Target, a HicB-like antitoxin domain-containing protein from the Terrabacteria group: MQKITSNLPLSYYMELKYQIILIPDPSGGYVATIEELPGCLSQGDSIEEALDNIAEAKELWLECTYENKQEIELPRTSGNFERYIIRYI

Starting binder, a 122-residue nanobody (VHH), numbered sequentially along the chain: EVQLQASGGGFVQPGGSLRLSCAASGATSGLVAAGWFRQAPGKEREFVSAIRLTLSGKHYYADSVKGRFTISRDNSKNTVYLQMNSLRAEDTATYYCAWEDNPGNPLNYPYWGQGTQVTVSS

Predicted complex (target, then binder):
Amino acid sequence: MQKITSNLPLSYYMELKYQIILIPDPSGGYVATIEELPGCLSQGDSIEEALDNIAEAKELWLECTYENKQEIELPRTSGNFERYIIRYI
Amino acid sequence: EVQLQASGGGFVQPGGSLRLSCAASGATSGLVAAGWFRQAPGKEREFVSAIRLTLSGKHYYADSVKGRFTISRDNSKNTVYLQMNSLRAEDTATYYCAWEDNPGNPLNYPYWGQGTQVTVSS
Repeated sequence: MQKITSNLPLSYYMELKYQIILIPDPSGGYVATIEELPGCLSQGDSIEEALDNIAEAKELWLECTYENKQEIELPRTSGNFERYIIRYI
Repeated sequence: EVQLQASGGGFVQPGGSLRLSCAASGATSGLVAAGWFRQAPGKEREFVSAIRLTLSGKHYYADSVKGRFTISRDNSKNTVYLQMNSLRAEDTATYYCAWEDNPGNPLNYPYWGQGTQVTVSS
């Protein structure tokens, strides 16, 4: 497996605007995930809590991935997309 | 597999101090964070403190322990510590260390120690 090192500082990735997908849970609350960052997910009892929690998850995910010199996929959408969307299943 | 050994509990008078240690062994290369939780009889387990093992070393405290407890780590020994000062009766609990290997799901810790008893009594 090929390792890819980043030439940009961690702060560059921390400022990128990734779209957050919120999925309402039938039992209540929300699951939050970021599709470009595999395994980056969180949950909360409210939209605000889930958004706060996924922000923490993203930060740790990026720190770990960056320190391990693994590839960080850039946001698939750019410009003026909303901070999150809600996906009903 | 990851094995956790927590130690340092005991009996102490109010206002006293204890230092807890939690050493991880085994398949530790993927660990990204560690934390302390506590549970008093008849109560739900509650978060106490956590620290990232990444270069940032970002750490967190429950409001009830801020200013009294200090979490630290020694990555070379795969060990985290909880210095507990100004102990009070409400700090009496079994203290558990937990370690996380999933950076995308913080505070959902799959690896847990057996616990060490802290008793604060006058």

The site combines an acidic helical face of the target (Asn53, Glu56, Ala57, Glu59, Leu60, Trp61, Glu63, Cys64 and Glu67) with strand residues Leu41, Ser42 and Gln43 and loop residue Gly39. The binder's CDR2 faces the glutamates, while CDR3 reaches between helix and strand. All structures and binding effects here are computed, and only experiments could confirm them.

Each variant is compared with the working design, initially the starting binder, and replaces it only if predicted binding improves. Substitutions are always in the binder, and the residues they contact belong to the target.

The first variant combines Arg52→Asn in CDR2 with Asn105→Asp in CDR3. Arg52 forms salt bridges with Glu56, Glu59 and Glu63 and lies against Leu60, while Asn105 only grazes Gly39 and Leu41. Predicted binding is sharply reduced, and no reliable complex emerges. Removing a positive charge and adding a negative one probably suits this acidic surface poorly.

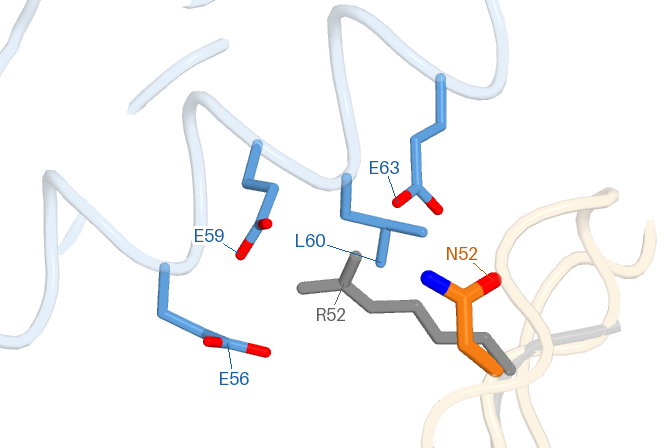
Arg52→Asn overlaid on the earlier pose near Glu56, Glu59 and Glu63, with the old side chain gray, the new one orange and target residues blue. The close-ups each come from a single predicted structure, whose polar contacts are dashed; the discussion ignores those that don't recur across predictions.

Pro103→Asn and Asn105→Leu both alter CDR3, where Pro103 rests against Leu60, Trp61 and Cys64 and Asn105 skims Gly39 and Leu41. The pair is expected to hurt binding badly. The binder's placement becomes uncertain, perhaps because a polar amide is a poor substitute for proline on that hydrophobic patch.

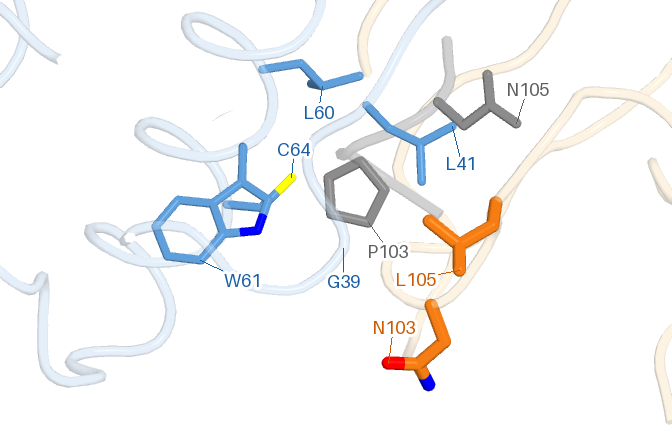
Pro103→Asn and Asn105→Leu overlaid on the earlier pose near Leu41, Leu60, Trp61 and Cys64.

Next come Thr54→Pro and Leu55→Gln in CDR2, with Pro106→Thr in CDR3. Thr54 hydrogen-bonds to Glu63, Leu55 meets Glu67 through packing and a backbone hydrogen bond, and Pro106 sits against Glu56 and Ala57. This set is predicted to diminish binding greatly, leaving no dependable pose. Proline has neither a hydroxyl nor a backbone NH to offer Glu63, which may be part of the cost.

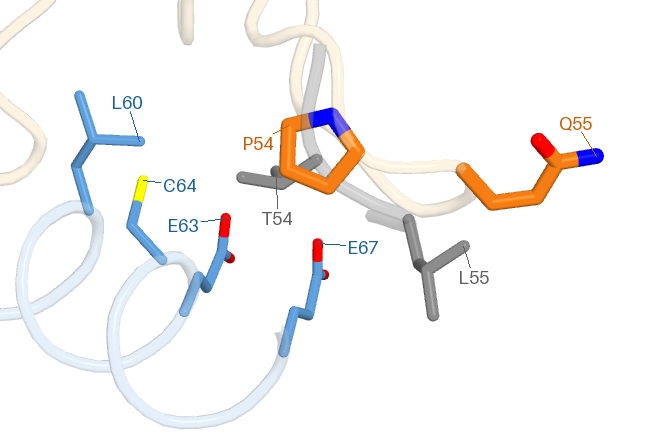
Thr54→Pro and Leu55→Gln overlaid on the earlier pose near Glu63 and Glu67.

Arg52→Lys, Leu55→Arg and Pro103→Val change the residues facing the glutamate cluster, Glu67 and the hydrophobic patch, respectively. Predicted binding falls steeply, and the complex cannot be modelled with confidence. Extra positive charge is evidently not enough. Lysine may fail to span several carboxylates as arginine's broad guanidinium group does, though the other substitutions could also be responsible.

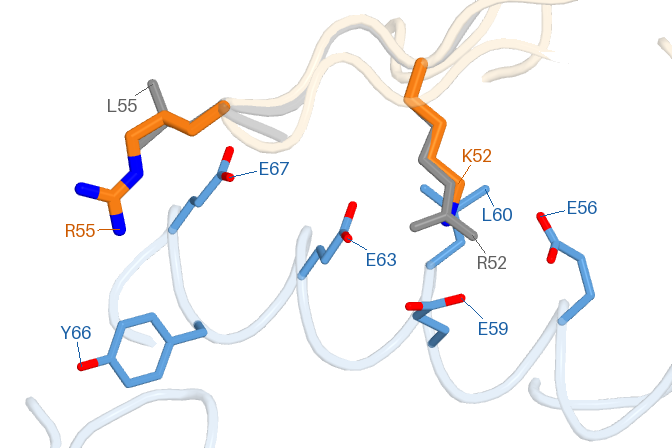
Arg52→Lys and Leu55→Arg overlaid on the earlier pose near Glu56, Glu59, Glu63 and Glu67.

Pro103→Val is then paired with Pro106→Met, replacing the prolines that touch Leu60, Trp61 and Cys64 on one side and Glu56 and Ala57 on the other. A large reduction in binding is predicted, with no settled pose. Both replacements are hydrophobic, so the trouble may lie in their shape or in a looser CDR3 backbone.

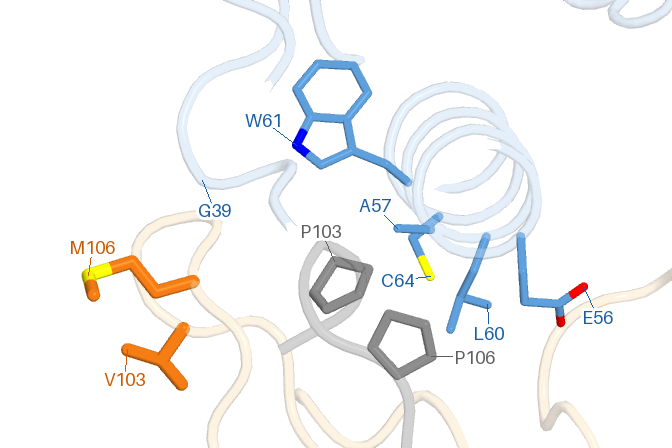
Pro103→Val and Pro106→Met overlaid on the earlier pose near Glu56, Ala57, Leu60 and Trp61.

Gly104→Ser and Asn105→Thr sit at the target's strand, where Gly104 makes a backbone-to-backbone hydrogen bond with Leu41 and Asn105 makes only glancing contact. Predicted binding is essentially unchanged, so the working design stays. Thr105 takes over the bond to Leu41 and leans on Ala57, while Ser104 merely brushes Gly39 and Leu41. Pro106 trades Ala57 for Gln43, and Pro103 loses Cys64. The loop seems to exchange one set of contacts for an equivalent one.

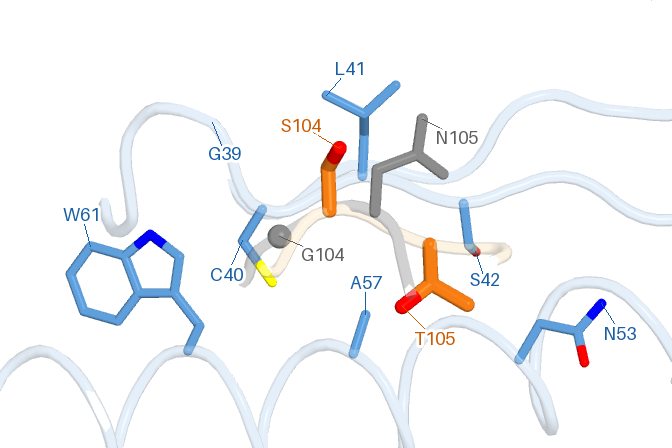
Gly104→Ser and Asn105→Thr beside Gly39, Leu41 and Ala57.

Another variant carries Leu55→Ile, Gly104→Thr and Pro106→Leu. The outgoing residues supply backbone hydrogen bonds to Glu67 and Leu41 and packing against Glu56 and Ala57. These substitutions are expected to hurt considerably, and they yield no trustworthy complex. Added bulk at both 104 and 106 might distort the loop.

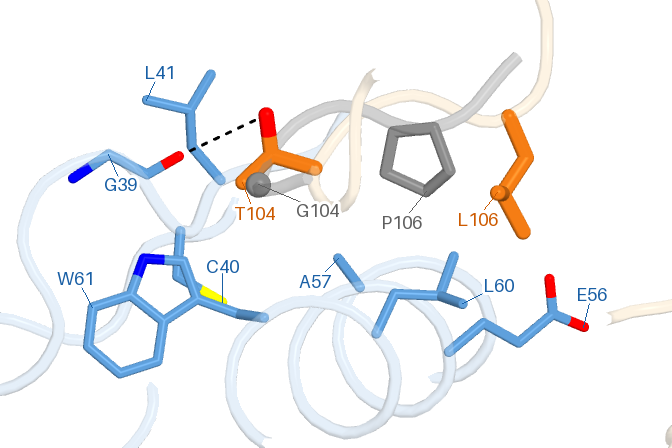
Gly104→Thr and Pro106→Leu beside Leu41, Glu56 and Ala57.

Asn105→Ser, Asn108→Glu and Pro110→Gly change CDR3 residues with little hold on the target: Asn105 grazes Gly39 and Leu41, and the others have no lasting contact. Predicted binding is greatly reduced, and the pose is unresolved. Lost contacts hardly explain this, but exchanging rigid proline for flexible glycine could unsettle the loop.

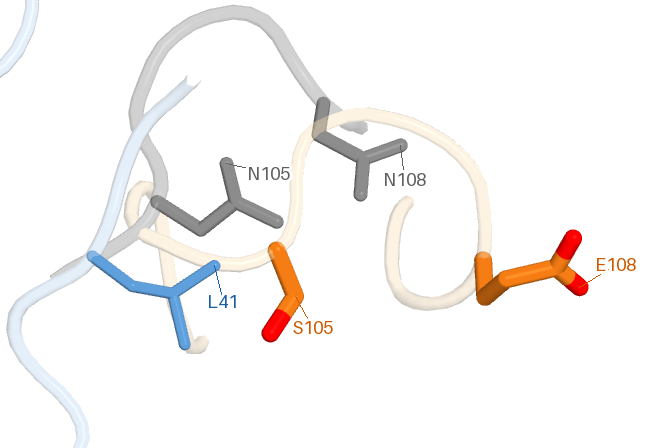
Asn105→Ser and Asn108→Glu overlaid on the earlier pose near Leu41.

With Arg52→Val and Pro103→Leu, aliphatic side chains replace the arginine that bridges Glu56, Glu59 and Glu63 and the proline on the hydrophobic patch. The combination is predicted to diminish binding severely. No convincing pose is found, plausibly because valine leaves those glutamates without their central positive partner.

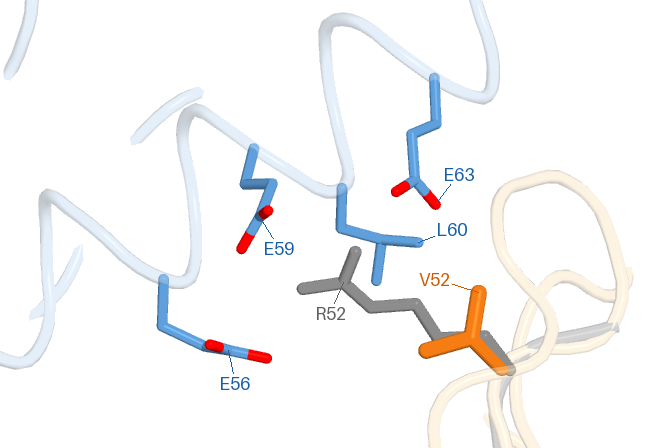
Arg52→Val overlaid on the earlier pose near Glu56, Glu59, Leu60 and Glu63.

Ser56→Lys and Lys58→Glu in CDR2 accompany Asn102→Arg in CDR3. The binder's Ser56 hydrogen-bonds to Glu63, Lys58 forms salt bridges with Glu56 and Glu59, and Asn102 brushes Gly39. Predicted binding drops heavily, without a reliable pose. Glutamate at 58 would turn attraction into repulsion, and positive charges added elsewhere apparently do not compensate.

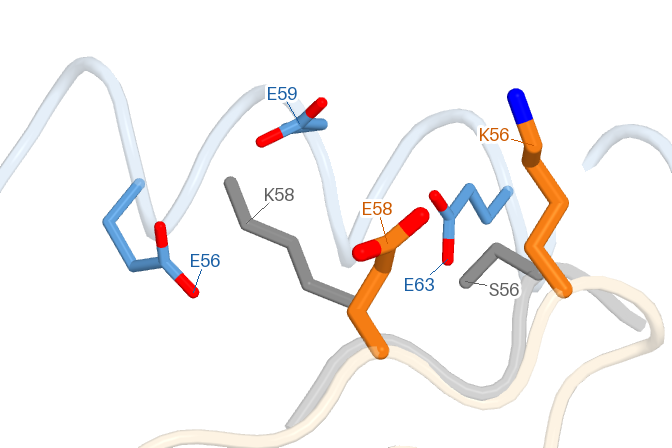
Ser56→Lys and Lys58→Glu overlaid on the earlier pose near Glu56, Glu59 and Glu63.

Thr28→Val in CDR1 is combined with Glu100→Asn in CDR3. Thr28 has no steady contact, and Glu100 only just reaches Leu60. Predicted binding is improved, and this variant becomes the working design. Neither new residue keeps a contact with the target, so the benefit is presumably indirect, perhaps from removing a negative charge near an acidic surface.

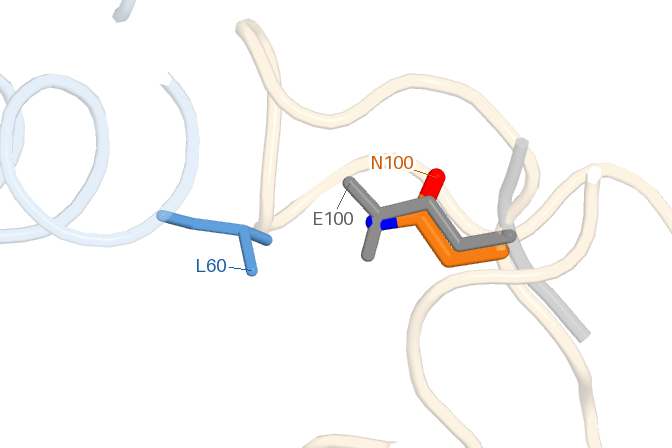
Glu100→Asn near Leu60.

Val28→Thr reverses one of those substitutions, at a position clear of the target, while Asn105→Phe replaces the residue skimming Gly39 and Leu41. Binding is predicted to stay about the same, and neither is kept. Phe105 settles against Leu41, and Thr28 remains out of contact. This hints that position 100 mattered more in the previous variant, although opposing effects could cancel here.

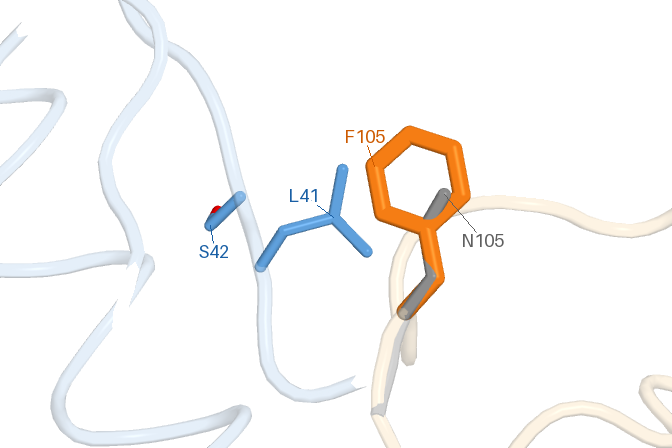
Asn105→Phe beside Leu41 and Ser42.

Asn105→Phe appears again, now with Leu55→Val and Asn100→Lys. Asn105 lightly touches Gly39 and Leu41, Leu55 holds Glu67, and Asn100 has no steady partner. The set is predicted to boost binding, and all three enter the working design. Val55 preserves the Glu67 contacts. Phe105 takes the backbone bond to Leu41 from Gly104 and lies against Asn53, Glu56 and Ala57. Nearby, Val32 in CDR1 gains Leu60, Pro103 shifts from Cys64 to Trp61, and Pro106 leaves Glu56. The ring's new seat may contribute, as may long-range attraction from Lys100, which makes no steady contact.

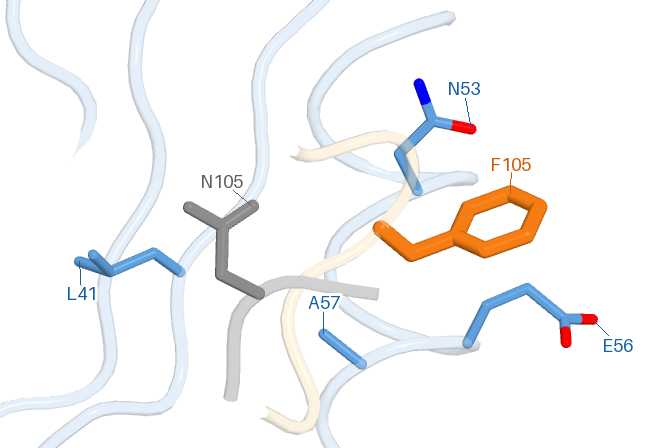
Asn105→Phe beside Leu41, Asn53, Glu56 and Ala57, with the old binder overlaid on the new pose.

Pro103→Leu and Leu107→Val follow. Pro103 now rests on Leu60 and Trp61, and its CDR3 neighbour Leu107 has no regular target contact. Predicted binding is much reduced. Leu103 touches the same residues as proline did and Val107 stays clear, so the contacts do not account for the loss. A change in loop shape is one possibility.

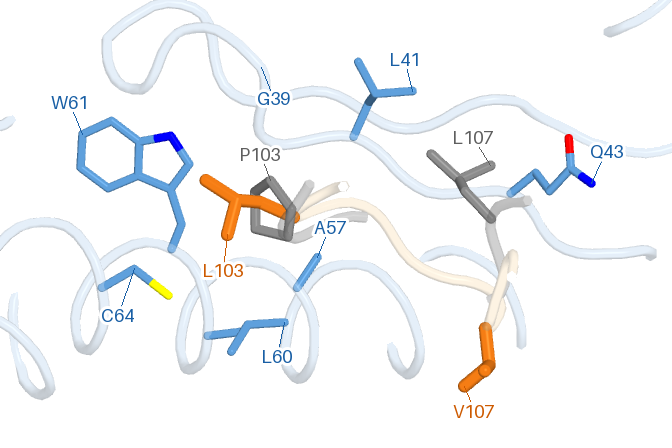
Pro103→Leu and Leu107→Val, with Leu41, Leu60, Trp61 and Cys64 drawn.

Arg52→Tyr, Ser56→Ala and Phe105→Leu replace the arginine at the glutamate cluster, the serine bonded to Glu63, and the ring against Asn53, Glu56 and Ala57. Together they are expected to hurt binding greatly, and no credible pose remains. Losing both a charge and a hydroxyl beside Glu63 is a likely cause, with the smaller side chain at 105 possibly adding to it.

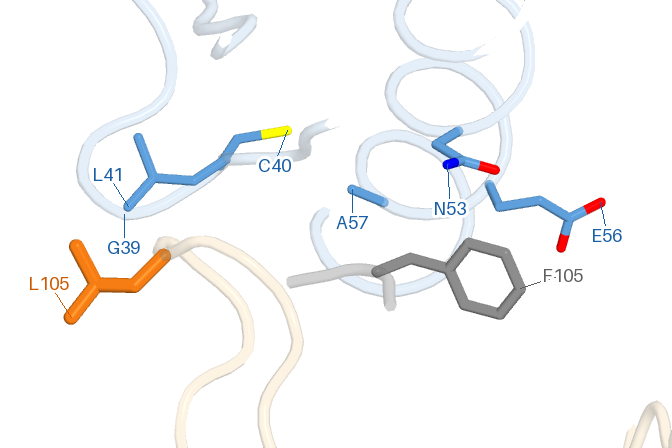
Phe105→Leu overlaid on the earlier pose near Leu41, Asn53, Glu56 and Ala57.

Val55→Leu restores the original residue at the Glu67 contact, and Asn108→Glu alters a position with no steady partner. Predicted binding holds level, so Val55 and Asn108 stay. Leu55 makes the same packing contact and hydrogen bond, and Glu108 does not engage the target. Because that bond uses the backbone, either aliphatic side chain can probably serve.

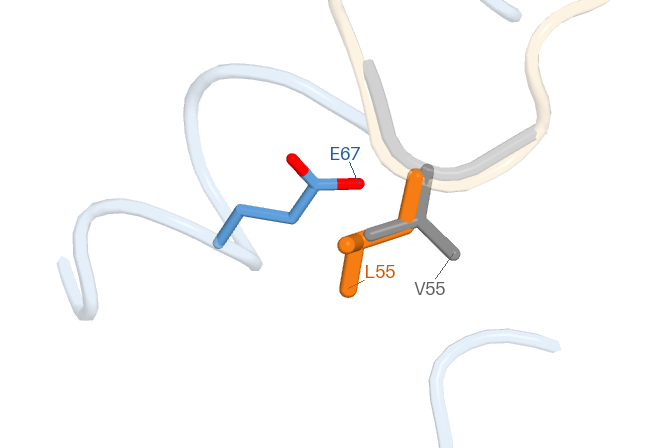
Val55→Leu beside Glu67.

Val32→Met, Thr54→Val and Val55→Met involve both CDR1 and CDR2. Val32 sits against Leu60 and Cys64, Thr54 hydrogen-bonds to Glu63 and touches Cys64 and Glu67, and Val55 holds Glu67. The prediction is for greatly diminished binding, with the binder's position uncertain. Valine matches threonine's shape but lacks its hydroxyl, and the longer methionines may crowd the helix.

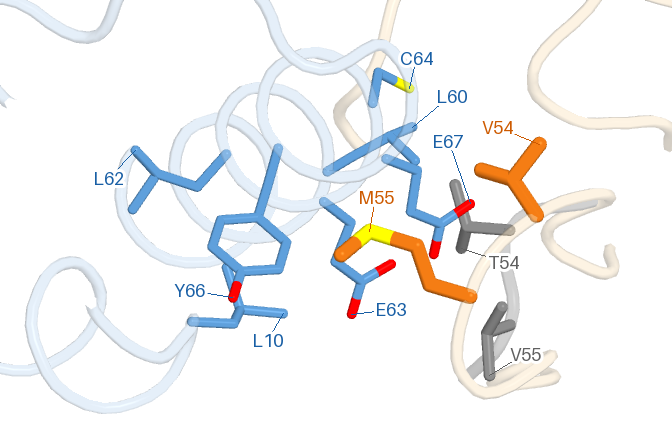
Thr54→Val and Val55→Met overlaid on the earlier pose near Glu63, Cys64 and Glu67.

Pro103→Tyr and Gly104→Asp change adjacent CDR3 residues. Pro103 contacts Leu60 and Trp61, while Gly104 by now only skims Leu41 and Ala57. The pair is expected to help binding and is carried into the working design. Tyr103 covers Cys64 as well as Leu60 and Trp61, and Asp104 hydrogen-bonds to Ser42. The broad ring probably fills the hydrophobic patch better, and the aspartate may be accommodated because it meets the strand rather than the glutamates. Their separate contributions are unknown.

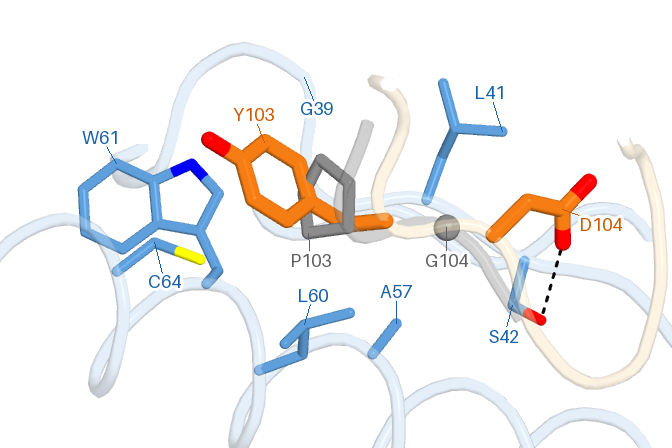
Pro103→Tyr and Gly104→Asp beside Ser42, Leu60, Trp61 and Cys64.

Tyr103→Pro and Phe105→Ser replace both of these aromatic residues. Tyr103 spans Leu60, Trp61 and Cys64, while Phe105 now lies against Asn53 and Glu56 with a backbone hydrogen bond to Ser42. Predicted binding is strongly reduced. Pro103 keeps Leu60 and Trp61 but, like Thr54, loses Cys64. Ser105 bonds to the Leu41 backbone without packing on the helix, although Pro106 picks up Asn53. The smaller side chains likely leave too much of the site uncovered.

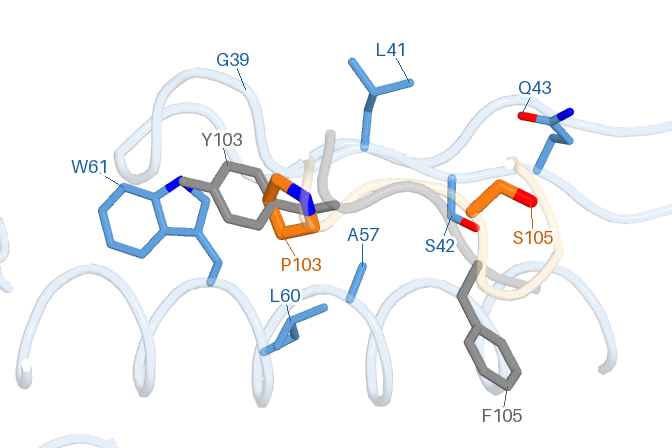
Tyr103→Pro and Phe105→Ser beside Leu41, Ser42, Leu60 and Trp61.

The best design overall is the working design produced by Pro103→Tyr and Gly104→Asp, which also carries Thr28→Val, Leu55→Val, Glu100→Lys and Asn105→Phe. Its interface is confidently modelled, and its predicted binding is greatly improved over the start.

Final sequence: EVQLQASGGGFVQPGGSLRLSCAASGAVSGLVAAGWFRQAPGKEREFVSAIRLTVSGKHYYADSVKGRFTISRDNSKNTVYLQMNSLRAEDTATYYCAWKDNYDFPLNYPYWGQGTQVTVSS

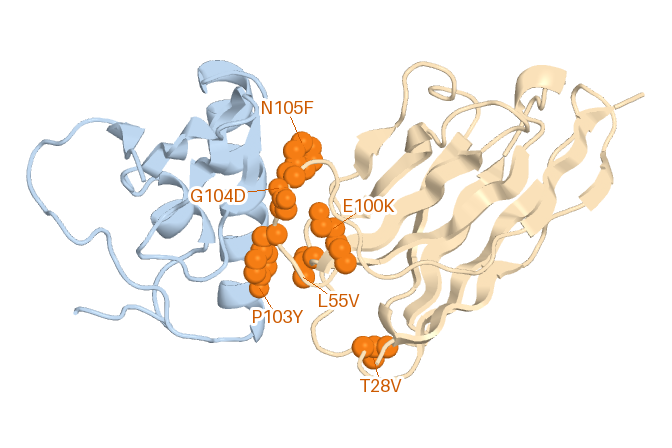
The final complex, with the target pale blue, the binder pale orange and side chains that differ from the start as orange spheres.

Against this target, the predictions favor positive charges and hydrogen-bond donors along the acidic helix. The binder's Arg52 and Lys58 supply the salt bridges, Thr54 and Ser56 bond to Glu63, and framework residue Tyr60 bonds to Glu56. Position 55 accepts valine or leucine beside Glu67. Val32 and an aromatic residue at 103 cover the patch around Leu60 and Cys64, while Asp104 and Phe105 link CDR3 to Ser42, with the phenylalanine also lying against Asn53 and Glu56. A neutral or positive residue appears preferable to glutamate at 100.

The predictions argue against replacing Arg52, reversing the charge at 58, removing the hydroxyls at 54 and 56, putting valine, leucine or asparagine at 103, or shrinking both aromatic residues. Variants lacking Pro106 or Pro110 also fare poorly. Since every variant changes several residues at once, these preferences are inferences from combinations.